The target is a SocA family protein from Cyanophyceae, and the sequence used here may represent just one of its domains. Its site is a largely helical surface of aromatic and aliphatic side chains, with adjoining loops and a few charged residues.

Target sequence: MAETTANAVADYIICFYHQHGDLIANLKLQKLVYYAQAWYLGLYNKPLFDEEFQAWVSGPVQPELYERFKKYQWNPISEHKHVVLPEHIEEHLQEIIQVYGKYEAYYLERMTQAEEPWIKARAGIPLDQSSNAAISQGDMQRFYQPTSDGEEKEANSAESNSQTEGKDSRKAAVR

The starting design is a 64-residue minibinder: DDDDEDDAALDALEAAAGTEQEKEVVRRVKRAPSRAAKRRLVRRSHSRDMIPPHLALQLRFLLR

The predicted pose of the binder on its target:
């Protein structure tokens, strides 16, 4: 039984950024919400929220959140809704932001694309081909579980060397 | 919350770390004199890109 919703988590993260004088766009928000769920599954063995991520070309995307924020395209999200969450959830979200928030959306995208949950959901699909395949919560739980993940994560992330330019200017419209 | 559980978890994280640099960071965390010093070391090591975000978050969770 989920403790909150993907929308509430998204609202919290947006407000956190705005309260610190920062801005956040849809693509980066999607990755932070994904990592919030992924680590909650790994650390607490239950979902933070029930909404599923899909394995889009641009990494994990929650489609209902995408639809909510697509009007901003690649621009910063200007709306925010105040949300009250239990303290343990707020602390979890703050940890996710502190660890992953320093990275640009493109870097986070590449990180998720190097990790087993997204890769397994895309098995057999060319890297540039769209897909609505759901990312398994069981795979997320296993991958982000602290004792089982360290060596495999390091091996998967070794290939993230790229000379790509202009990625932050691209819309997250690719499925 | 138990120091013995923390020590075992730190040993497991050290063993699982992918590079010698990462293992050395975990060893420094194990040697640090207090929980607060351990937390500061993890934060600084991640800020300096000496450990990946997965390891940083595992250590932060353990040392919360």
């Amino acid at each position: 039984m989920a403790e909150t919703t993907a929308n509430a988590v998204a609202d919290y993260i947006i407000c956190f950024y705005h309260q610190h004088g920062d801005l956040i766009a849809n693509l980066k928000l999607q990755k932070l919400v994904y990592y919030a769920q992924a680590w909650y599954l790994g650390l607490y063995n239950k979902p933070l929220f029930d909404e599923e991520f899909q394995a889009w070309v641009s990494g994990p995307v929650q489609p209902e959140l995408y639809e909510r924020f697509k009007k901003y395209q690649w621009n910063p999200i200007s709306e925010h809704k105040h949300v009250v969450l239990p303290e343990h959830i707020e602390e979890h979200l703050q940890e996710i932001i502190q660890v992953y928030g320093k990275y640009e959306a493109y870097y986070l995208e590449r990180m998720t694309q190097a990790e087993e949950p997204w890769i397994k959901a895309r098995a057999g699909i060319p890297l540039d081909q769209s897909s609505n395949a759901a990312i398994s919560q069981g795979d997320m739980q296993r991958f982000y579980q602290p004792t089982s993940d360290g060596e495999e994560k390091e091996a998967n992330s070794a290939e993230s060397n790229s000379q790509t330019e202009g990625k932050d200017s691209r819309k997250a419209a690719v499925r | 919350d138990d120091d013995d559980e923390d020590d075992a978890a730190l040993d497991a994280l050290e063993a699982a770390a992918g590079t010698e640099q990462e293992k050395e960071v975990v060893r420094r965390v194990k040697r640090a004199p207090s929980r607060a010093a351990k937390r500061r070391l993890v934060r600084r090591s991640h800020s300096r890109d000496m450990i990946p975000p997965h390891l940083a978050l595992q250590l932060r969770f353990l040392l919360r």

All structures and binding outcomes here are computational predictions, and none has been measured.

The binder meets the site mainly through its fourth helix. Its P53 rests on target Y100, Y103 and M111, while its H54, L57 and Q58 gather around target W39. Binder R60 forms a salt bridge with target E95, and binder F61 lies against target L43 and Y44. Just before that helix, binder H46 engages target V99, K102 and Y103, and binder D49 pairs with target K102.

Each step makes one edit to the binder and is compared with the incumbent, the best design up to that point.

## Step 1: E22A

With E22A applied, predicted binding to the target is maintained. Position 22 lies in the binder's second helix, where neither glutamate nor alanine keeps a steady contact with the target. The charge appears to contribute little, and the starting design remains the incumbent.

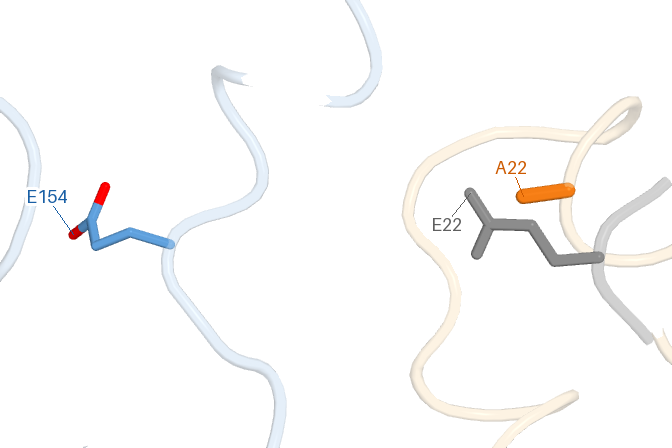
E22A is shown with target E154, with the old side chain in gray, the new one in orange and the target in blue. Each close-up shows one of several predicted models, with close polar atoms joined by dashes; a bond that most other predictions lack is treated as absent in the text.

## Step 2: F61W

The F61W variant, modelled in complex with the target, is seemingly a stronger binder. Phenylalanine at this fourth-helix position lies against target L43 and Y44. Tryptophan keeps L43, reaches P146 and makes a hydrogen bond to Y44, while binder Q58 gains a hydrogen bond to the backbone of target T147.

The indole offers a broader ring surface and an NH donor, which plausibly suit a patch of leucine, proline and tyrosine. F61W is carried forward in the new incumbent.

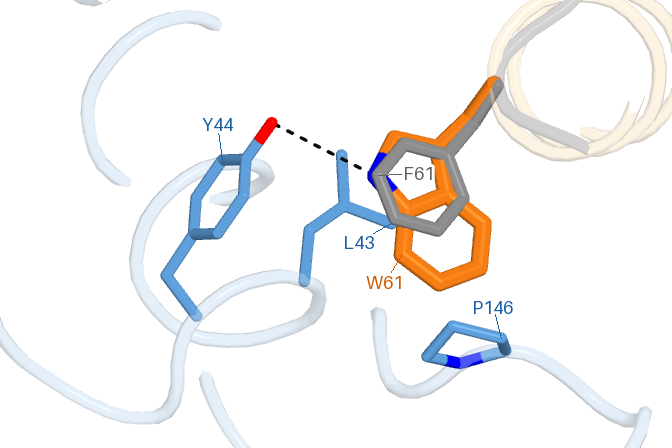
F61W is shown with target L43, Y44 and P146, the old binder overlaid on the new pose.

## Step 3: A56V

A56V seems to diminish predicted affinity sharply. The alanine, in the fourth helix, only grazes target V99, and with valine the complex cannot be modelled reliably. Valine branches close to the backbone and is less comfortable in a helix, so crowding or helix strain may be responsible, though there are no new contacts to confirm either. The incumbent keeps A56.

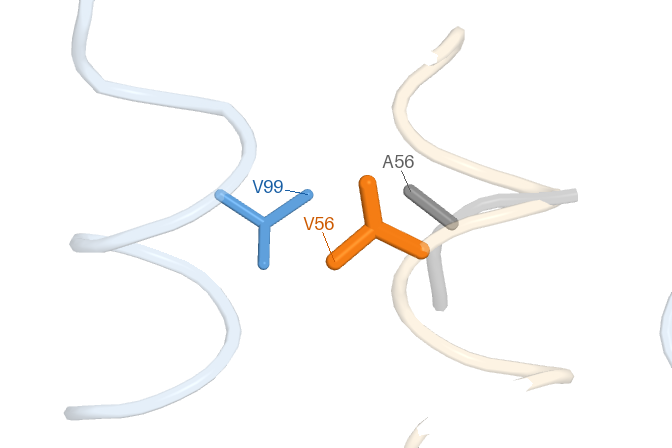
A56V is shown beside target V99.

## Step 4: A56F

Introducing A56F greatly decreases the binder's predicted affinity. Again, alanine's light contact with target V99 gives way to a complex with no dependable arrangement. Phenylalanine lacks valine's branching next to the backbone, so the simplest explanation covering both is size: there may be little room here beyond a methyl group. The edit is dropped.

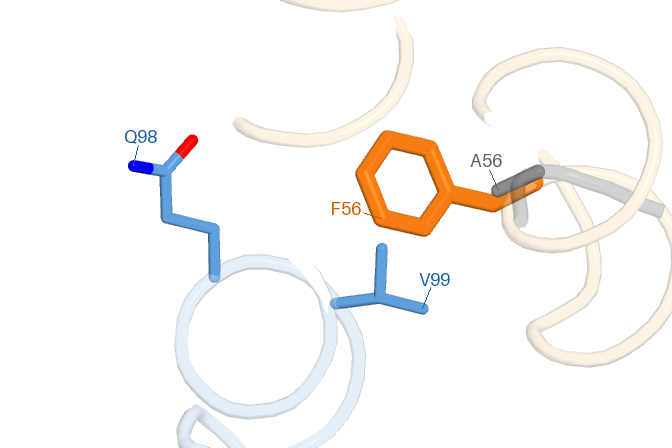
A56F is shown with target Q98 and V99, the variant placed on the earlier design's pose.

## Step 5: L57R

L57R gives a large loss in predicted affinity. In the incumbent, this leucine in the middle of the fourth helix sits against target W39, E95 and V99. The arginine variant yields no trustworthy binding mode.

Although E95 could offer an opposite charge, the surroundings are mostly hydrophobic. Burying a guanidinium group there probably costs more than any pairing could repay. The incumbent stands.

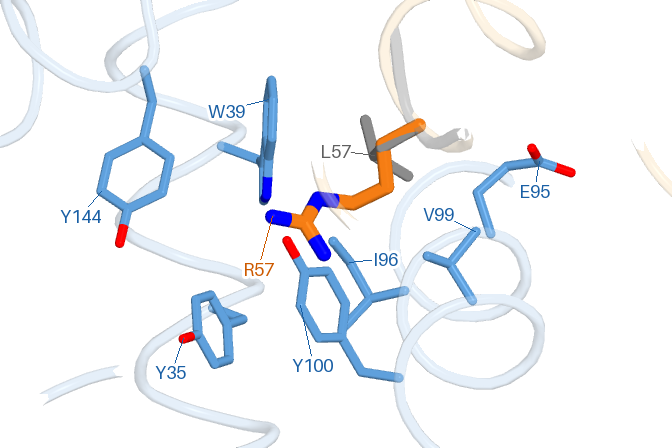
L57R, placed on the earlier design's pose, is shown among target Y35, W39, E95, I96, V99, Y100 and Y144.

## Step 6: D49L

In the models, D49L appears to compromise binding severely. The aspartate sits in the loop between the third and fourth helices and forms a salt bridge with target K102. With leucine, the binder has no reliable placement on the target. Leucine is close to aspartate in shape but cannot pair with lysine's charge, which suggests that the salt bridge helps locate the binder. D49 stays.

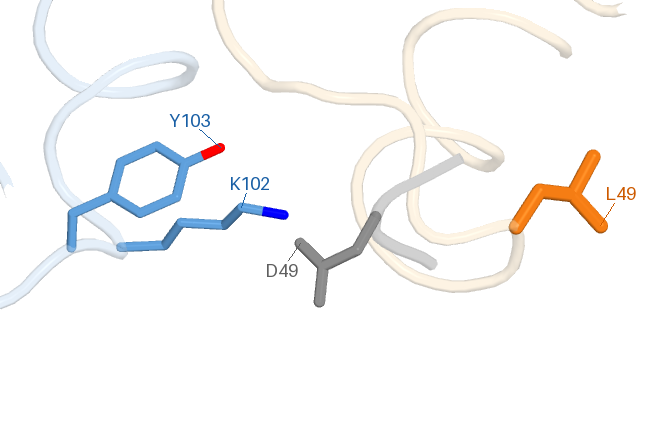
D49L is shown with target K102 and Y103, the variant overlaid on the earlier design's pose.

## Step 7: R60K

With R60K applied, binding is predicted to be greatly reduced. In the incumbent, this fourth-helix arginine forms a salt bridge with target E95, hydrogen-bonds to Q98 and leans on V99. Lysine preserves the last two contacts but loses the salt bridge. The bond from binder Q58 to target T147 also disappears.

Positive charge alone is evidently insufficient. Arginine's longer reach and fan of hydrogen-bond donors probably let it serve E95 and Q98 together, as lysine's single amine does not. The incumbent retains R60.

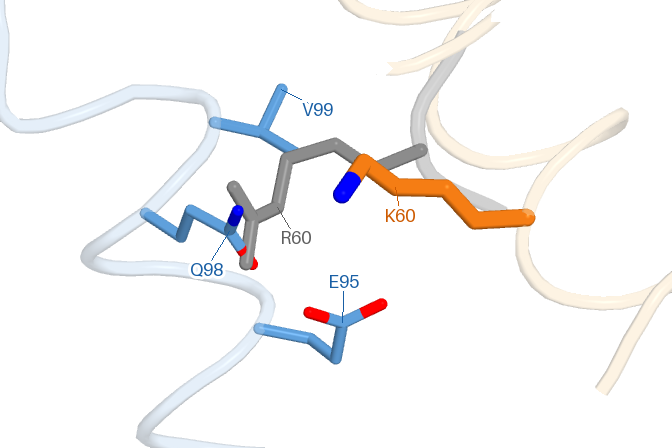
R60K is shown with target E95, Q98 and V99.

## Step 8: D49N

Modelled with the target, the D49N variant looks like a much weaker binder. The loop's salt bridge to target K102 becomes a hydrogen bond, the binder shifts on the target, and binder Q58 loses its bond to the T147 backbone.

Asparagine keeps nearly the same shape and remains polar, so this is a cleaner test of charge than leucine. Both results point to the carboxylate as the useful feature. The edit is not kept.

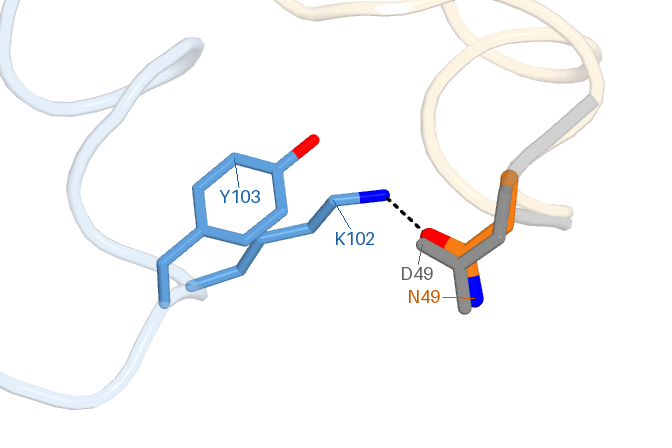
D49N is shown beside target K102 and Y103.

## Step 9: L57M

L57M seems to enhance predicted affinity. Leucine touches target W39, E95 and V99, whereas methionine keeps W39 and V99 and exchanges E95 for I96 and Y100. Binder W61 also settles against target Y44.

A flexible, unbranched side chain probably reaches further into this hydrophobic pocket, without the charge that arginine brings. The bond from binder Q58 to target T147 is lost here too, so a predicted improvement does not require it. L57M joins F61W in the new incumbent.

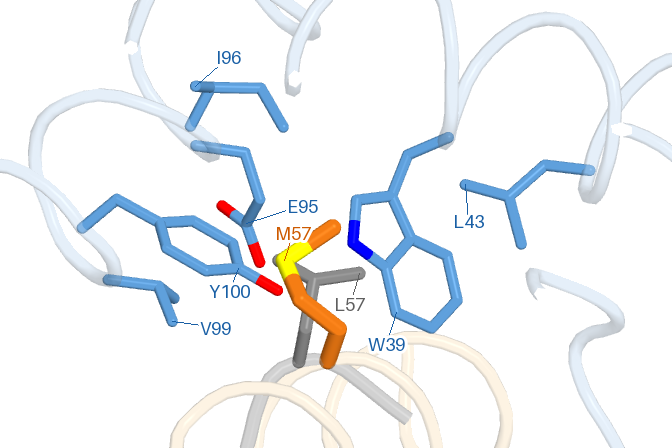
L57M is shown among target W39, L43, E95, I96, V99 and Y100.

## Step 10: S47A

Introducing S47A leaves predicted affinity essentially unchanged. Serine and alanine at this third-helix position both just brush target K102. The hydroxyl seems to add little, despite lying close to the interface, and the incumbent stays as it is.

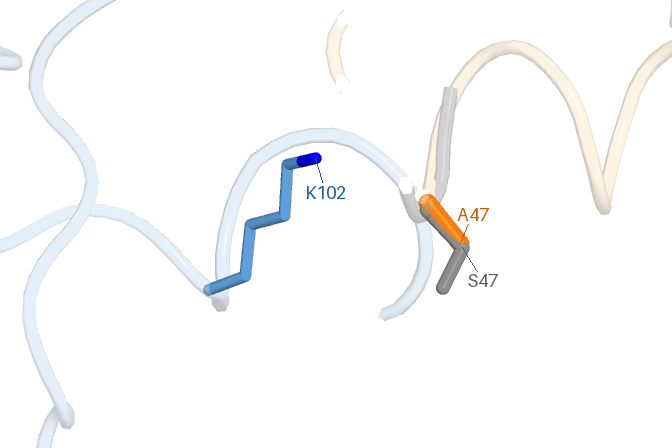
S47A is shown next to target K102.

## Step 11: L41V

L41V comes out roughly level with the incumbent in predicted affinity. Neither side chain makes a lasting contact with the target from this spot in the third helix. The smaller, branched residue appears to be tolerated but offers no advantage, so it is not carried forward.

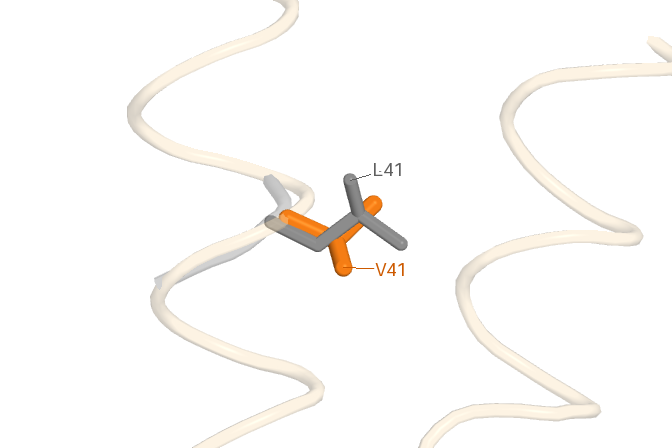
L41V is shown with the old binder overlaid on the new pose and no target residue near enough to draw.

## Step 12: R40A

R40A appears neutral for modelled binding. This arginine, also in the third helix, has no consistent partner on the target, and neither does the alanine. The contrast with binder R60 suggests that an arginine's value depends on what it can reach. The incumbent is unchanged.

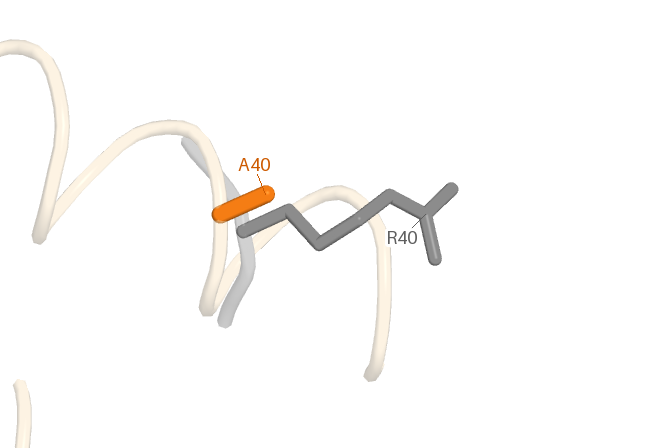
R40A is shown without target residues, as none lies close enough.

## Step 13: D49P

With D49P applied, predicted binding is reduced. The salt bridge to target K102 disappears, and proline makes no steady contact in its place. Nearby, binder H46 loses its packing on target V99, its hydrogen bond to the V99 backbone and its own backbone bond to K102.

Other contacts appear: binder R43 pairs with target E95, binder M50 meets target Y103, and binder A56 rests on target V99. Proline's restricted backbone may reshape the loop, and these gains may explain why the loss is milder than with leucine or asparagine. All three replacements remove the negative charge and fare worse, so the incumbent keeps D49.

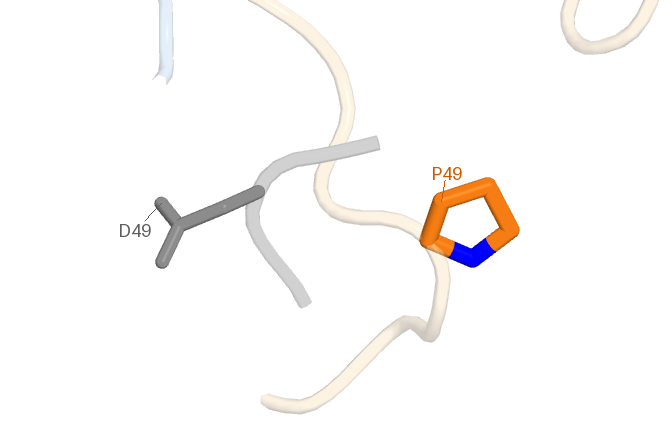
D49P is shown with the old binder laid over the new pose and no target residue within drawing range.

## Step 14: L62A

The L62A variant is seemingly no different as a binder in the modelled complex. Although position 62 follows W61 in the fourth helix, neither leucine nor alanine engages the target steadily. Its hydrophobic bulk appears unnecessary for the interface, and the incumbent stands.

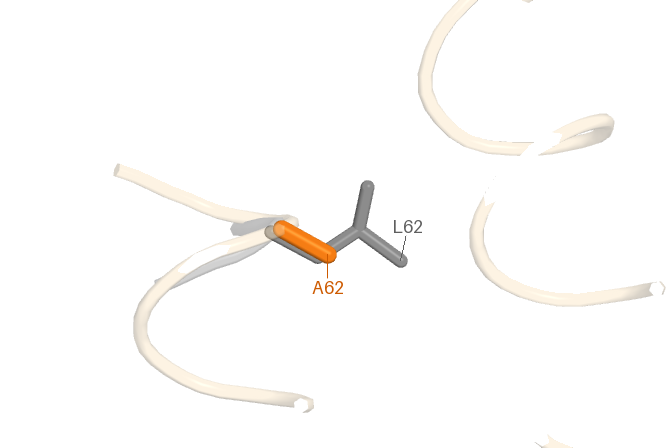
L62A is shown with no target residue close enough to include.

## Step 15: W61A

W61A seems to diminish predicted affinity. Tryptophan covers target L43, Y44 and P146, while alanine makes only glancing contact with L43. Together with the earlier gain over phenylalanine, this suggests that the patch rewards a broad aromatic surface. The incumbent keeps W61.

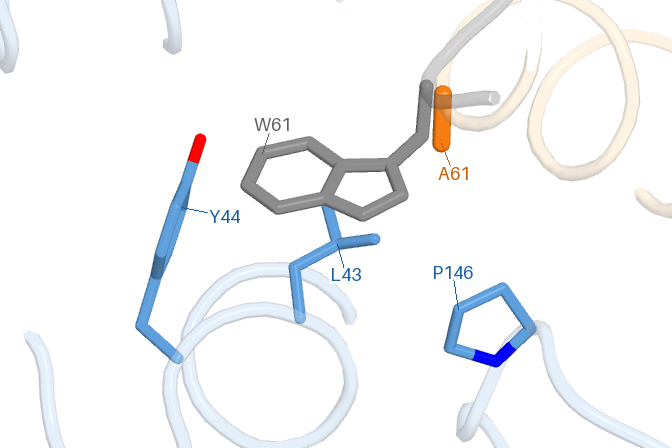
W61A is shown with target L43, Y44 and P146.

## Step 16: M50L

Introducing M50L leaves predicted affinity about where it was. Position 50 follows D49 in the loop, but neither methionine nor leucine holds a contact with the target. With no interface packing to gain or lose, the two seem interchangeable, and the edit is not adopted.

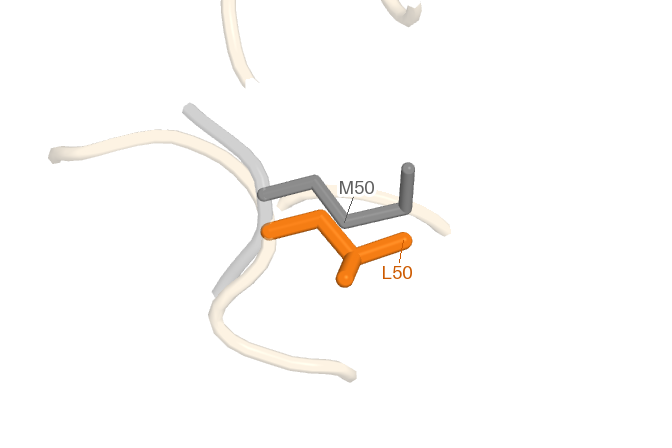
M50L is shown with no target residue near enough to appear.

## The final design

The best design overall carries F61W and L57M. It is predicted to bind far better than the starting design, and its interface is modelled with confidence.

Final sequence: DDDDEDDAALDALEAAAGTEQEKEVVRRVKRAPSRAAKRRLVRRSHSRDMIPPHLAMQLRWLLR

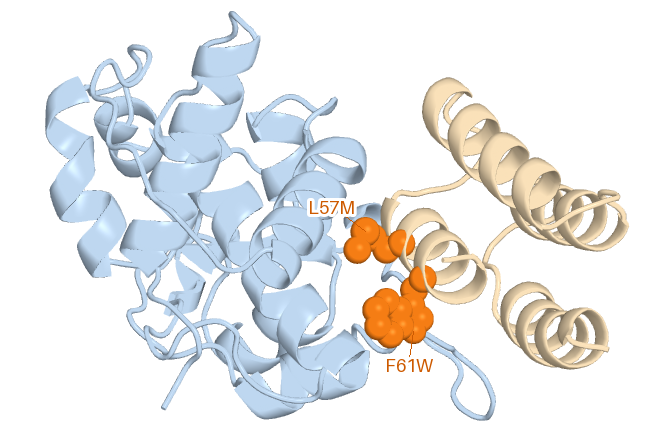
The whole final complex is shown with the target in pale blue, the binder in pale orange and the side chains that differ from the start as orange spheres.

## What this target wants

The predictions favor a hydrophobic core of contacts flanked by two salt bridges. At binder position 57, flexible, uncharged methionine best suits the pocket of target W39, I96, V99 and Y100. At position 61, tryptophan's broad ring best covers target L43, Y44 and P146. On the flanks, the models prefer aspartate at 49 for target K102, and arginine at 60 for target E95 and Q98.

Binder H46, P53, H54 and Q58 complete the main interface, and binder A12 touches target D149. None of these is edited, so their preferences remain unknown. The substitutions tried at binder positions 22, 40, 41, 47, 50 and 62 make little predicted difference.

The predictions argue against enlarging A56, putting arginine at 57, removing the charge at 49, exchanging R60 for lysine, or stripping the ring from 61.